# Side-chain swaps in a minibinder against 3-hydroxyanthranilate 3,4-dioxygenase

The target was 3-hydroxyanthranilate 3,4-dioxygenase, an iron-dependent enzyme of tryptophan breakdown. The site combined a pocket lined by strands with the neighbouring helices and loops, offering both greasy and charged surfaces.

Target sequence: MLTYGAPFNFPRWIDEHAHLLKPPVGNRQVWQDSDFIVTVVGGPNHRTDYHDDPLEEFFYQLRGNAYLNLWVDGRRERADLKEGDIFLLPPHVRHSPQRPEAGSACLVIERQRPAGMLDGFEWYCDACGHLVHRVEVQLKSIVTDLPPLFESFYASEDKRRCPHCGQVHPGRAA

Starting minibinder, 79 residues: SEFIEKMEEVLEELKELLENGEDEALQKLFNRAFDEGLVPKRRELEEEGDEEKIAEVDDMIDKMIDVVGEPMKYASYFH

Co-folded model of the target and the binder:
């Protein structure tokens, strides 16, 4: 039995889902309840959080351009995802995807997390680079709880205050 | 058209589900309507070249997204 259906034309699928590949929705998961989590991510979208994924993430920039802001060996780095590029992100490399282009599309593949394997979301100080706030979540348990955690950060100067230099993180993208 | 009339009924059900806070049912109904109704219909109309009816389908899609967009933007977004 072909649980996930027959093969289909991916470029046509992307065209047919264009209404969802932009704000307010922004992305579309291709198959449900699968071990590979296969998602197409559109734009525009900017964010201030960094993701700590305990597993690898695969990127294939299908249309338009994007980039990942990263922390690599304690330094801020940038990985450009030009149209046609692929990239395999190692576990735990902090990344913050920036997708400035309407009409862009990126294939992102990741794995279901085993129970007890947590994802992290972090914010870093713009002035000194120190970690400002981190939350850890079990992926399946956070589908309904993740937005309140982000909103709690955005709404709280105390959570947004850098513990090293005192500068208050702006919260949402500037 | 009979298709648009059926989709108008789905749109009203989506609004009721939103008002009642039934987010899981809202997402399931929208996903079914979109994947099994609107996408195949739009594909059929593209093959026929009927731009006026394509615009009607696109308008219906936009109306549904106005209802479901805020609940769905956080559903599984980590990218």
């Amino acid at each position: 039995m072909l649980t996930y259906g027959a093969p289909f034309n991916f470029p046509r699928w992307i065209d047919e889902h264009a209404h969802l590949l932009k704000p307010p929705v922004g992305n579309r998961q291709v198959w449900q309840d699968s071990d590979f989590i296969v998602t197409v991510v559109g734009g525009p979208n900017h964010r201030t959080d960094y993701h700590d994924d305990p597993l690898e993430e695969f990127f294939y920039q299908l249309r338009g351009n994007a980039y990942l802001n990263l922390w690599v060996d304690g330094r801020r780095e940038r990985a450009d995802l030009k149209e046609g590029d692929i990239f395999l992100l190692p576990p735990h490399v902090r990344h913050s995807p920036q997708r400035p282009e309407a009409g862009s599309a990126c294939l992102v593949i990741e794995r279901q997390r085993p129970a007890g394997m947590l994802d992290g979301f972090e914010w870093y100080c713009d002035a000194c680079g120190h970690l400002v706030h981190r939350v850890e979540v079990q992926l399946k348990s956070i589908v309904t709880d993740l937005p309140p955690l982000f909103e709690s950060f955005y709404a709280s100067e105390d959570k947004r205050r850098c513990p090293h230099c005192g500068q208050v993180h702006p919260g949402r993208a500037a | 058209s009979e298709f648009i009339e059926k989709m108008e009924e789905v749109l009203e059900e989506l609004k009721e589900l939103l008002e009642n806070g039934e987010d899981e049912a809202l997402q399931k109904l929208f996903n079914r309507a979109f994947d099994e109704g609107l996408v195949p219909k739009r594909r059929e109309l593209e093959e026929e070249g009927d731009e006026e009816k394509i615009a009607e389908v696109d308008d219906m899609i936009d109306k549904m997204i106005d209802v479901v967009g805020e609940p769905m933007k956080y559903a599984s977004y980590f990218h």

The binder's second helix lay against target residues His17, Leu20 and Arg28, while its third ran past the target's Pro24 and Val25 toward the pocket. Every structure and binding verdict here was computed, not measured. Each mutant was built on and compared with the baseline, the best design up to that point.

## F34E/G69A

Binder Phe34 rested on the target's His17 and Leu20, while Gly69 only grazed target Pro24 and Val25. Swapping both was predicted to boost binding, and this mutant became the baseline.

Glu34 formed a hydrogen bond to target His19 and a salt bridge with Arg28, and Ala69 settled against target Pro24. Pairing with polar neighbours probably suited position 34 better than ring packing, although alanine's methyl group may also have helped.

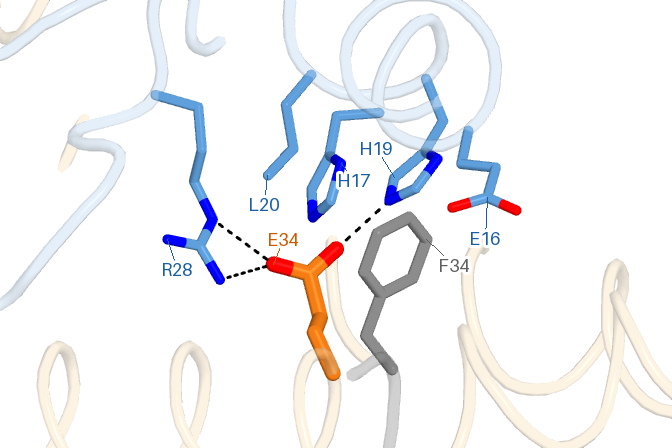
F34E beside target His17, His19, Leu20 and Arg28, with the old side chain gray, the new one orange and target residues blue. Dashes in these pictures mark polar contacts in a single prediction; the discussion ignores those that don't recur across predictions.

## M72L/A75E

The binder's Met72 touched target Val25, and its Ala75 made a backbone hydrogen bond with target Asn27. A boost in binding was predicted, so both swaps joined F34E/G69A in the baseline.

Leu72 spanned target Val25 and Val143. Glu75 kept the backbone bond and added packing on target Val25 and Ile142. It formed no salt bridge, so fuller coverage of this hydrophobic patch is a plausible explanation for the pair's gain.

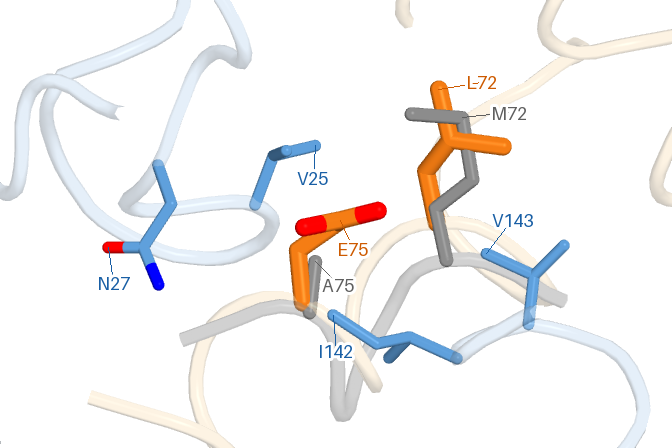
M72L and A75E among target Val25, Asn27, Ile142 and Val143.

## E5A/Q27K

Glu5, in the binder's first helix, had no lasting target contact, whereas Gln27, in the second, leaned on target Val143. Predicted binding was essentially unchanged, and the baseline stayed.

Ala5 found no partner either. Lys27 kept target Val143 and added a hydrogen bond and packing with Gln29, but these extra contacts brought no evident benefit.

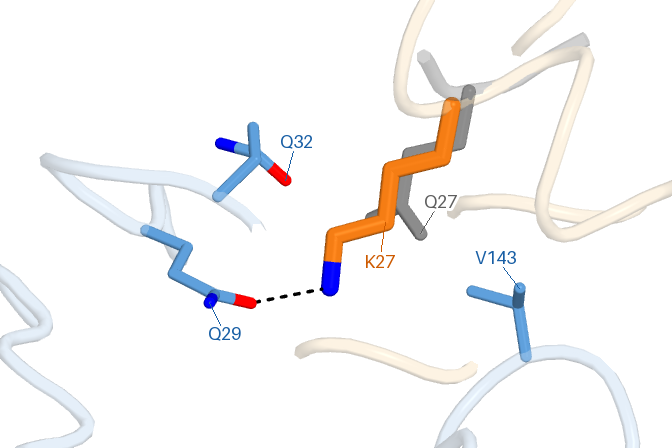
Q27K near target Gln29, Gln32 and Val143.

## D23Y/A69G

Binder Asp23 skimmed target Val143 and Thr144, and binder Ala69 by now only brushed target Pro24 and Val25. This pair was predicted to diminish binding and was dropped.

Tyr23 packed against target Val143, while Gly69 remained marginal. Elsewhere, binder Glu34 lost its salt bridge to target Arg28, which may have outweighed the new packing.

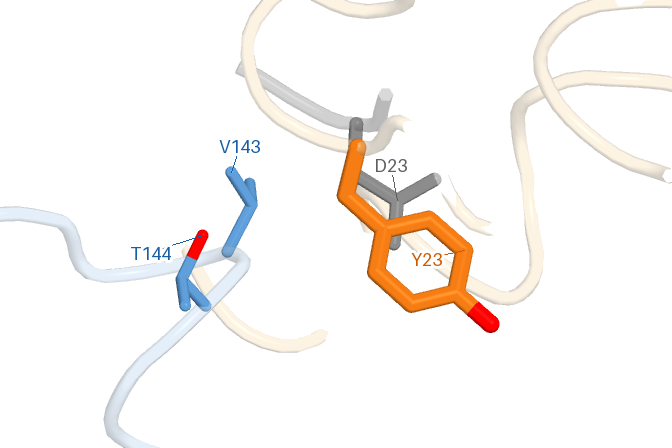
D23Y next to target Val143 and Thr144.

## E34D/K73R

The binder's Glu34 linked target His19 and Arg28, and its Lys73 lay on target Pro24. The prediction for these conservative swaps was diminished binding, so neither was kept.

Asp34 held on to target His19 but lost the salt bridge, and Arg73 scarcely reached target Pro24. Aspartate is one carbon shorter than glutamate, probably too short to serve both partners.

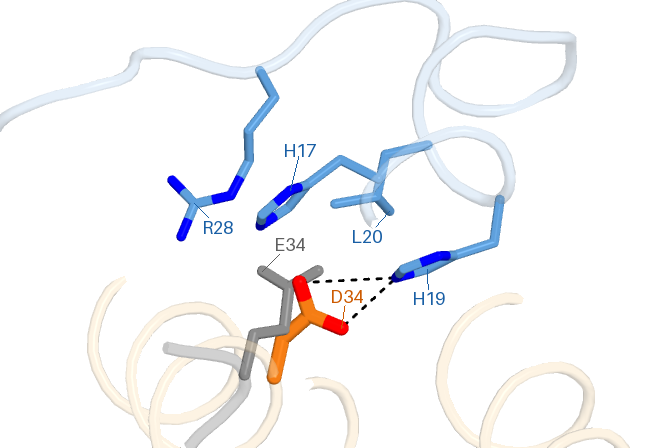
E34D with target His17, His19, Leu20 and Arg28.

## E34F/Y77L

This mutant replaced Glu34, the partner of target His19 and Arg28, and binder Tyr77, which packed on target Arg47, Phe150 and Tyr154 and hydrogen-bonded to Arg172. It was predicted to diminish binding sharply, leaving the baseline in place.

Phe34 returned to target His17 and Leu20, giving up both polar links. Leu77, lacking a ring and hydroxyl, lost target Tyr154 and Arg172. Either swap could have been costly.

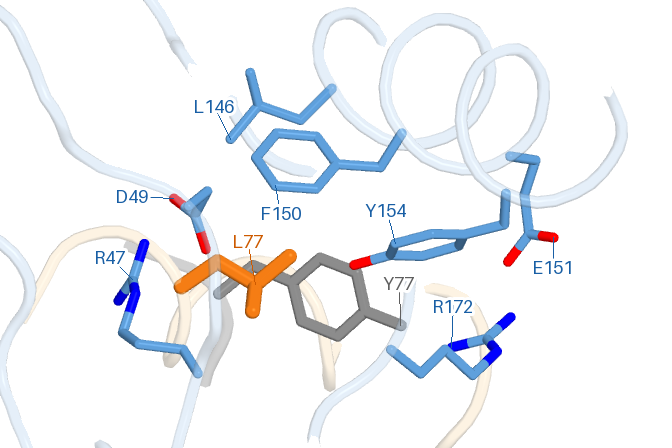
Y77L amid target Arg47, Phe150, Tyr154 and Arg172.

## F30N/H79Y

Binder Phe30 covered target Leu20. The binder's terminal His79 sat in the pocket against target Thr39, Val41 and Val108, hydrogen-bonding to Glu110. Predicted binding was greatly diminished, and the mutant was set aside.

Asn30 made no stable contact. Tyr79 reached target Ile142 but lost Val108 and the hydrogen bond to Glu110. Lost hydrophobic packing and a poorer pocket fit may both have contributed.

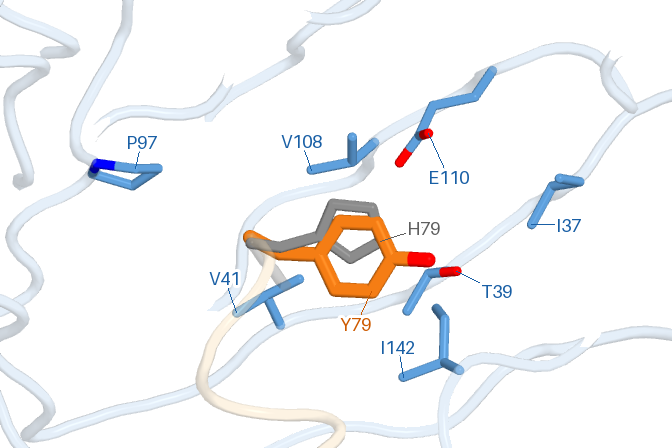
H79Y surrounded by target Thr39, Val41, Val108, Glu110 and Ile142.

## I65E/Y74R

On the binder's third helix, Ile65 contacted target His19 and Leu20, while Tyr74 lay on target Pro147 and hydrogen-bonded to Glu151. Making both positions charged was predicted to diminish binding severely, so the baseline held.

Glu65 retained only target Leu20, and Arg74 only target Pro147, forming no salt bridge with Glu151. Unpaired charges against nonpolar surfaces were a likely penalty.

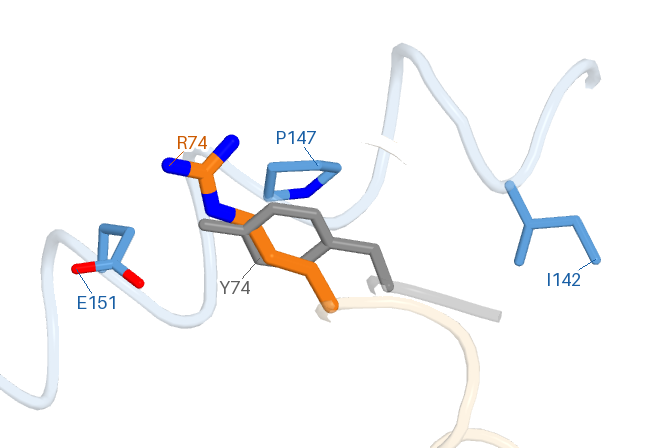
Y74R near target Ile142, Pro147 and Glu151.

## R43L/H79R

Binder Arg43 formed a salt bridge with target Glu16 but also pressed against the like-charged Arg12. Binder His79 occupied the pocket by target Val108 and Glu110. The swaps strongly diminished predicted binding and were discarded.

Leu43 touched target Glu16, shedding both the repulsion and the salt bridge. Arg79 gained a salt bridge to target Glu110 but lost Val108. Shape may matter more than charge in this pocket, though the loss at position 43 could also explain the result.

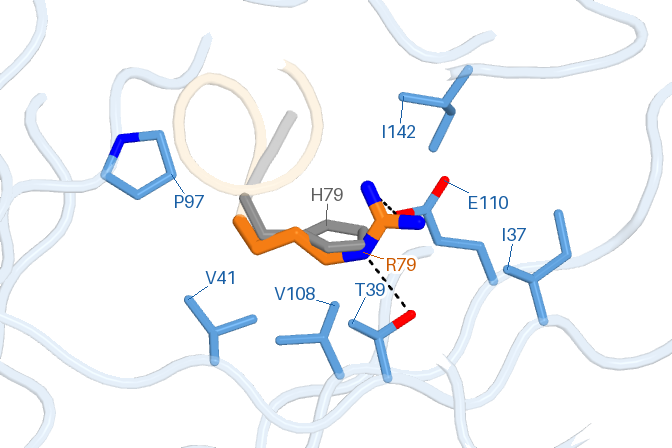
H79R among target Thr39, Val41, Val108 and Glu110.

## E34F/E75S

Two binder glutamates changed: Glu34, which engaged target His19 and Arg28, and Glu75, which lay across target Val25 and Ile142. Modelled binding diminished steeply, and neither swap was carried forward.

Phe34 again traded its polar partners for target His17 and Leu20. Ser75 hydrogen-bonded to target Asn27 and kept Ile142 but lost Val25. A looser hold on target Arg28 and thinner packing probably both counted.

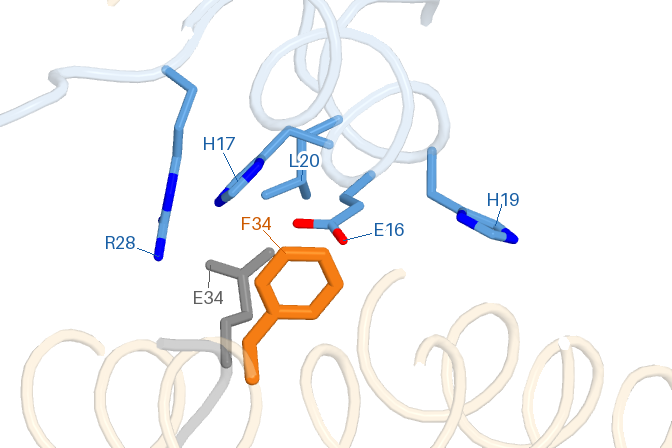
E34F alongside target His17, His19, Leu20 and Arg28.

## N31M/E34D

Binder Asn31 packed against and hydrogen-bonded to target Arg28, the same arginine that paired with binder Glu34. Together the swaps were predicted to diminish binding, and the baseline remained.

Met31 offered only packing, and Asp34 bonded only to target His19. The loss of polar links around the arginine was the likely cause.

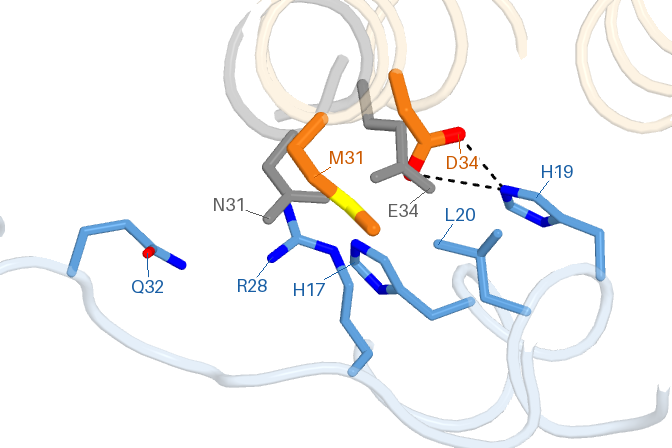
N31M and E34D near target His19, Arg28 and Gln32.

## E34Y/L72M

In the baseline, Glu34 connected target His19 and Arg28, while Leu72 connected target Val25 and Val143. This mutant was expected to diminish binding by a wide margin and was not adopted.

Tyr34 rested on target His17 and Leu20 and hydrogen-bonded to the backbone of Glu16, while Met72 lost target Val143. The new bond apparently could not make up for the missing salt bridge and packing.

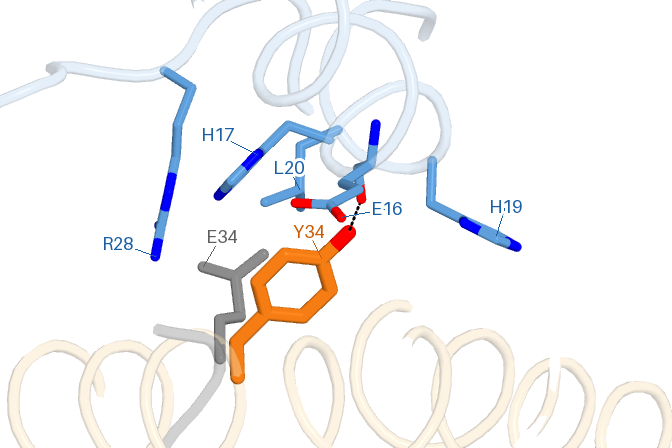
E34Y with target Glu16, His17, His19, Leu20 and Arg28.

## E34F/E48N

Unlike Glu34, with its links to target His19 and Arg28, binder Glu48 had no persistent target contact. Replacing both was predicted to diminish binding heavily, so the baseline stood.

Asn48 also stayed out of the interface. Phe34 moved onto target His17 and Leu20, and binder Asn31 lost contacts with target Arg28. This came closest to isolating position 34, although an indirect effect of E48N cannot be excluded.

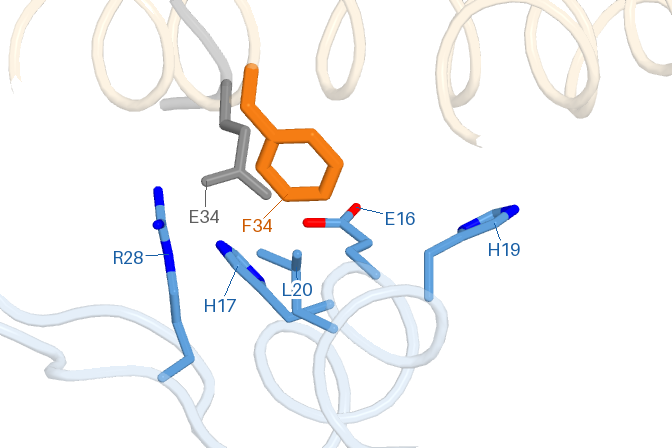
E34F beside target Glu16, His17, His19, Leu20 and Arg28.

## L72M/E75S

Binder Leu72 and Glu75 together covered target Val25, Ile142 and Val143. Diminished binding was predicted for their replacements, and the mutant was passed over.

Met72 touched only target Val25, and Ser75 kept only a backbone hydrogen bond with target Asn27. This supported the value of covering the hydrophobic patch, without separating the two positions.

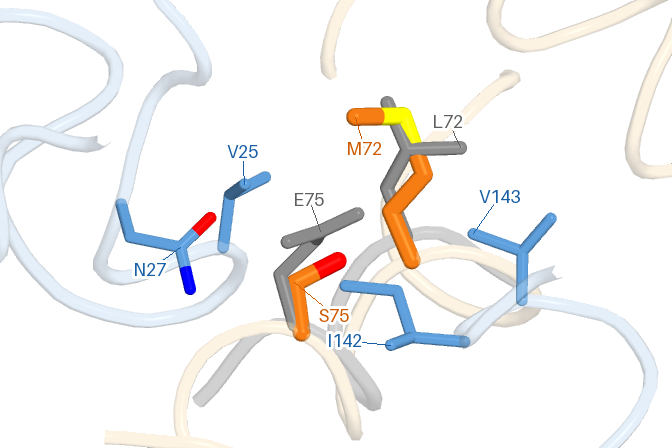
L72M and E75S with target Val25, Asn27, Ile142 and Val143.

## E24S/D35R

Binder Glu24 hovered near target Ser141, Val143 and Thr144, while binder Asp35 hydrogen-bonded to target His17 and formed a salt bridge with Arg28. The pair was predicted to diminish binding drastically and was rejected.

The mutant could not be placed reliably on the target, so its contacts are unknown. Repulsion between binder Arg35 and target Arg28 is a reasonable guess.

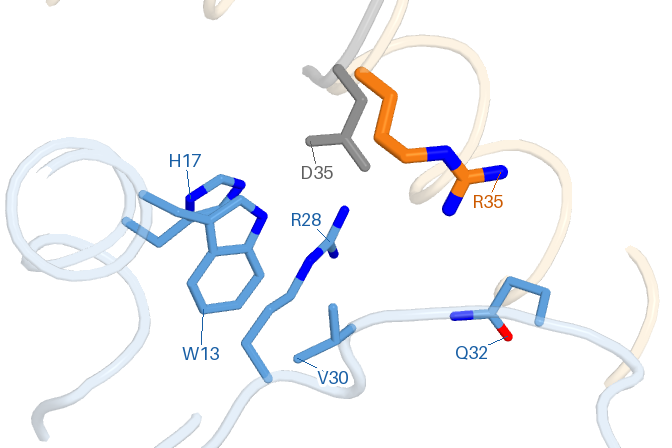
D35R near target Trp13, His17, Arg28, Val30 and Gln32.

## The final design: F34E/G69A/M72L/A75E

The best design was the second mutant, carrying these four swaps. Together they were predicted to boost binding greatly over the start, with a confidently modelled interface.

Final sequence: SEFIEKMEEVLEELKELLENGEDEALQKLFNRAEDEGLVPKRRELEEEGDEEKIAEVDDMIDKMIDVVAEPLKYESYFH

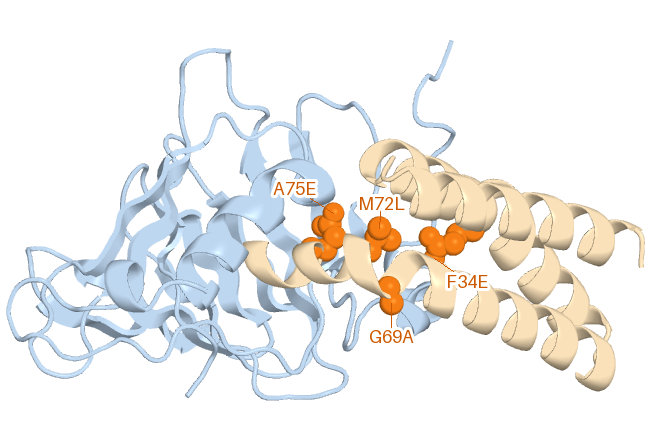
The final complex, with the target pale blue, the binder pale orange and the side chains from F34E/G69A/M72L/A75E as orange spheres.

## What this target wants from a binder

The predictions favored a polar network around target Arg28, built from binder Asn31, Glu34 and Asp35. Position 34 had the strongest evidence: of the side chains tried, only glutamate reached both target His19 and Arg28. They also favored Leu72 and Glu75 as a pair, laying side-chain carbons over target Val25, Ile142 and Val143.

Other preferences are more tentative, since swaps always came in pairs. The best model kept hydrophobic Phe30 and Ile65 on target Leu20, Arg43 paired with target Glu16, and tyrosines at 74 and 77 that both packed and hydrogen-bonded. The binder's Phe78, never varied, and its compact, hydrogen-bonding His79 filled the pocket.

The predictions argued against aromatic or shorter acidic side chains at binder position 34, positive charge facing target Arg28, charged replacements at binder positions 65 and 74, and bulkier residues at 79.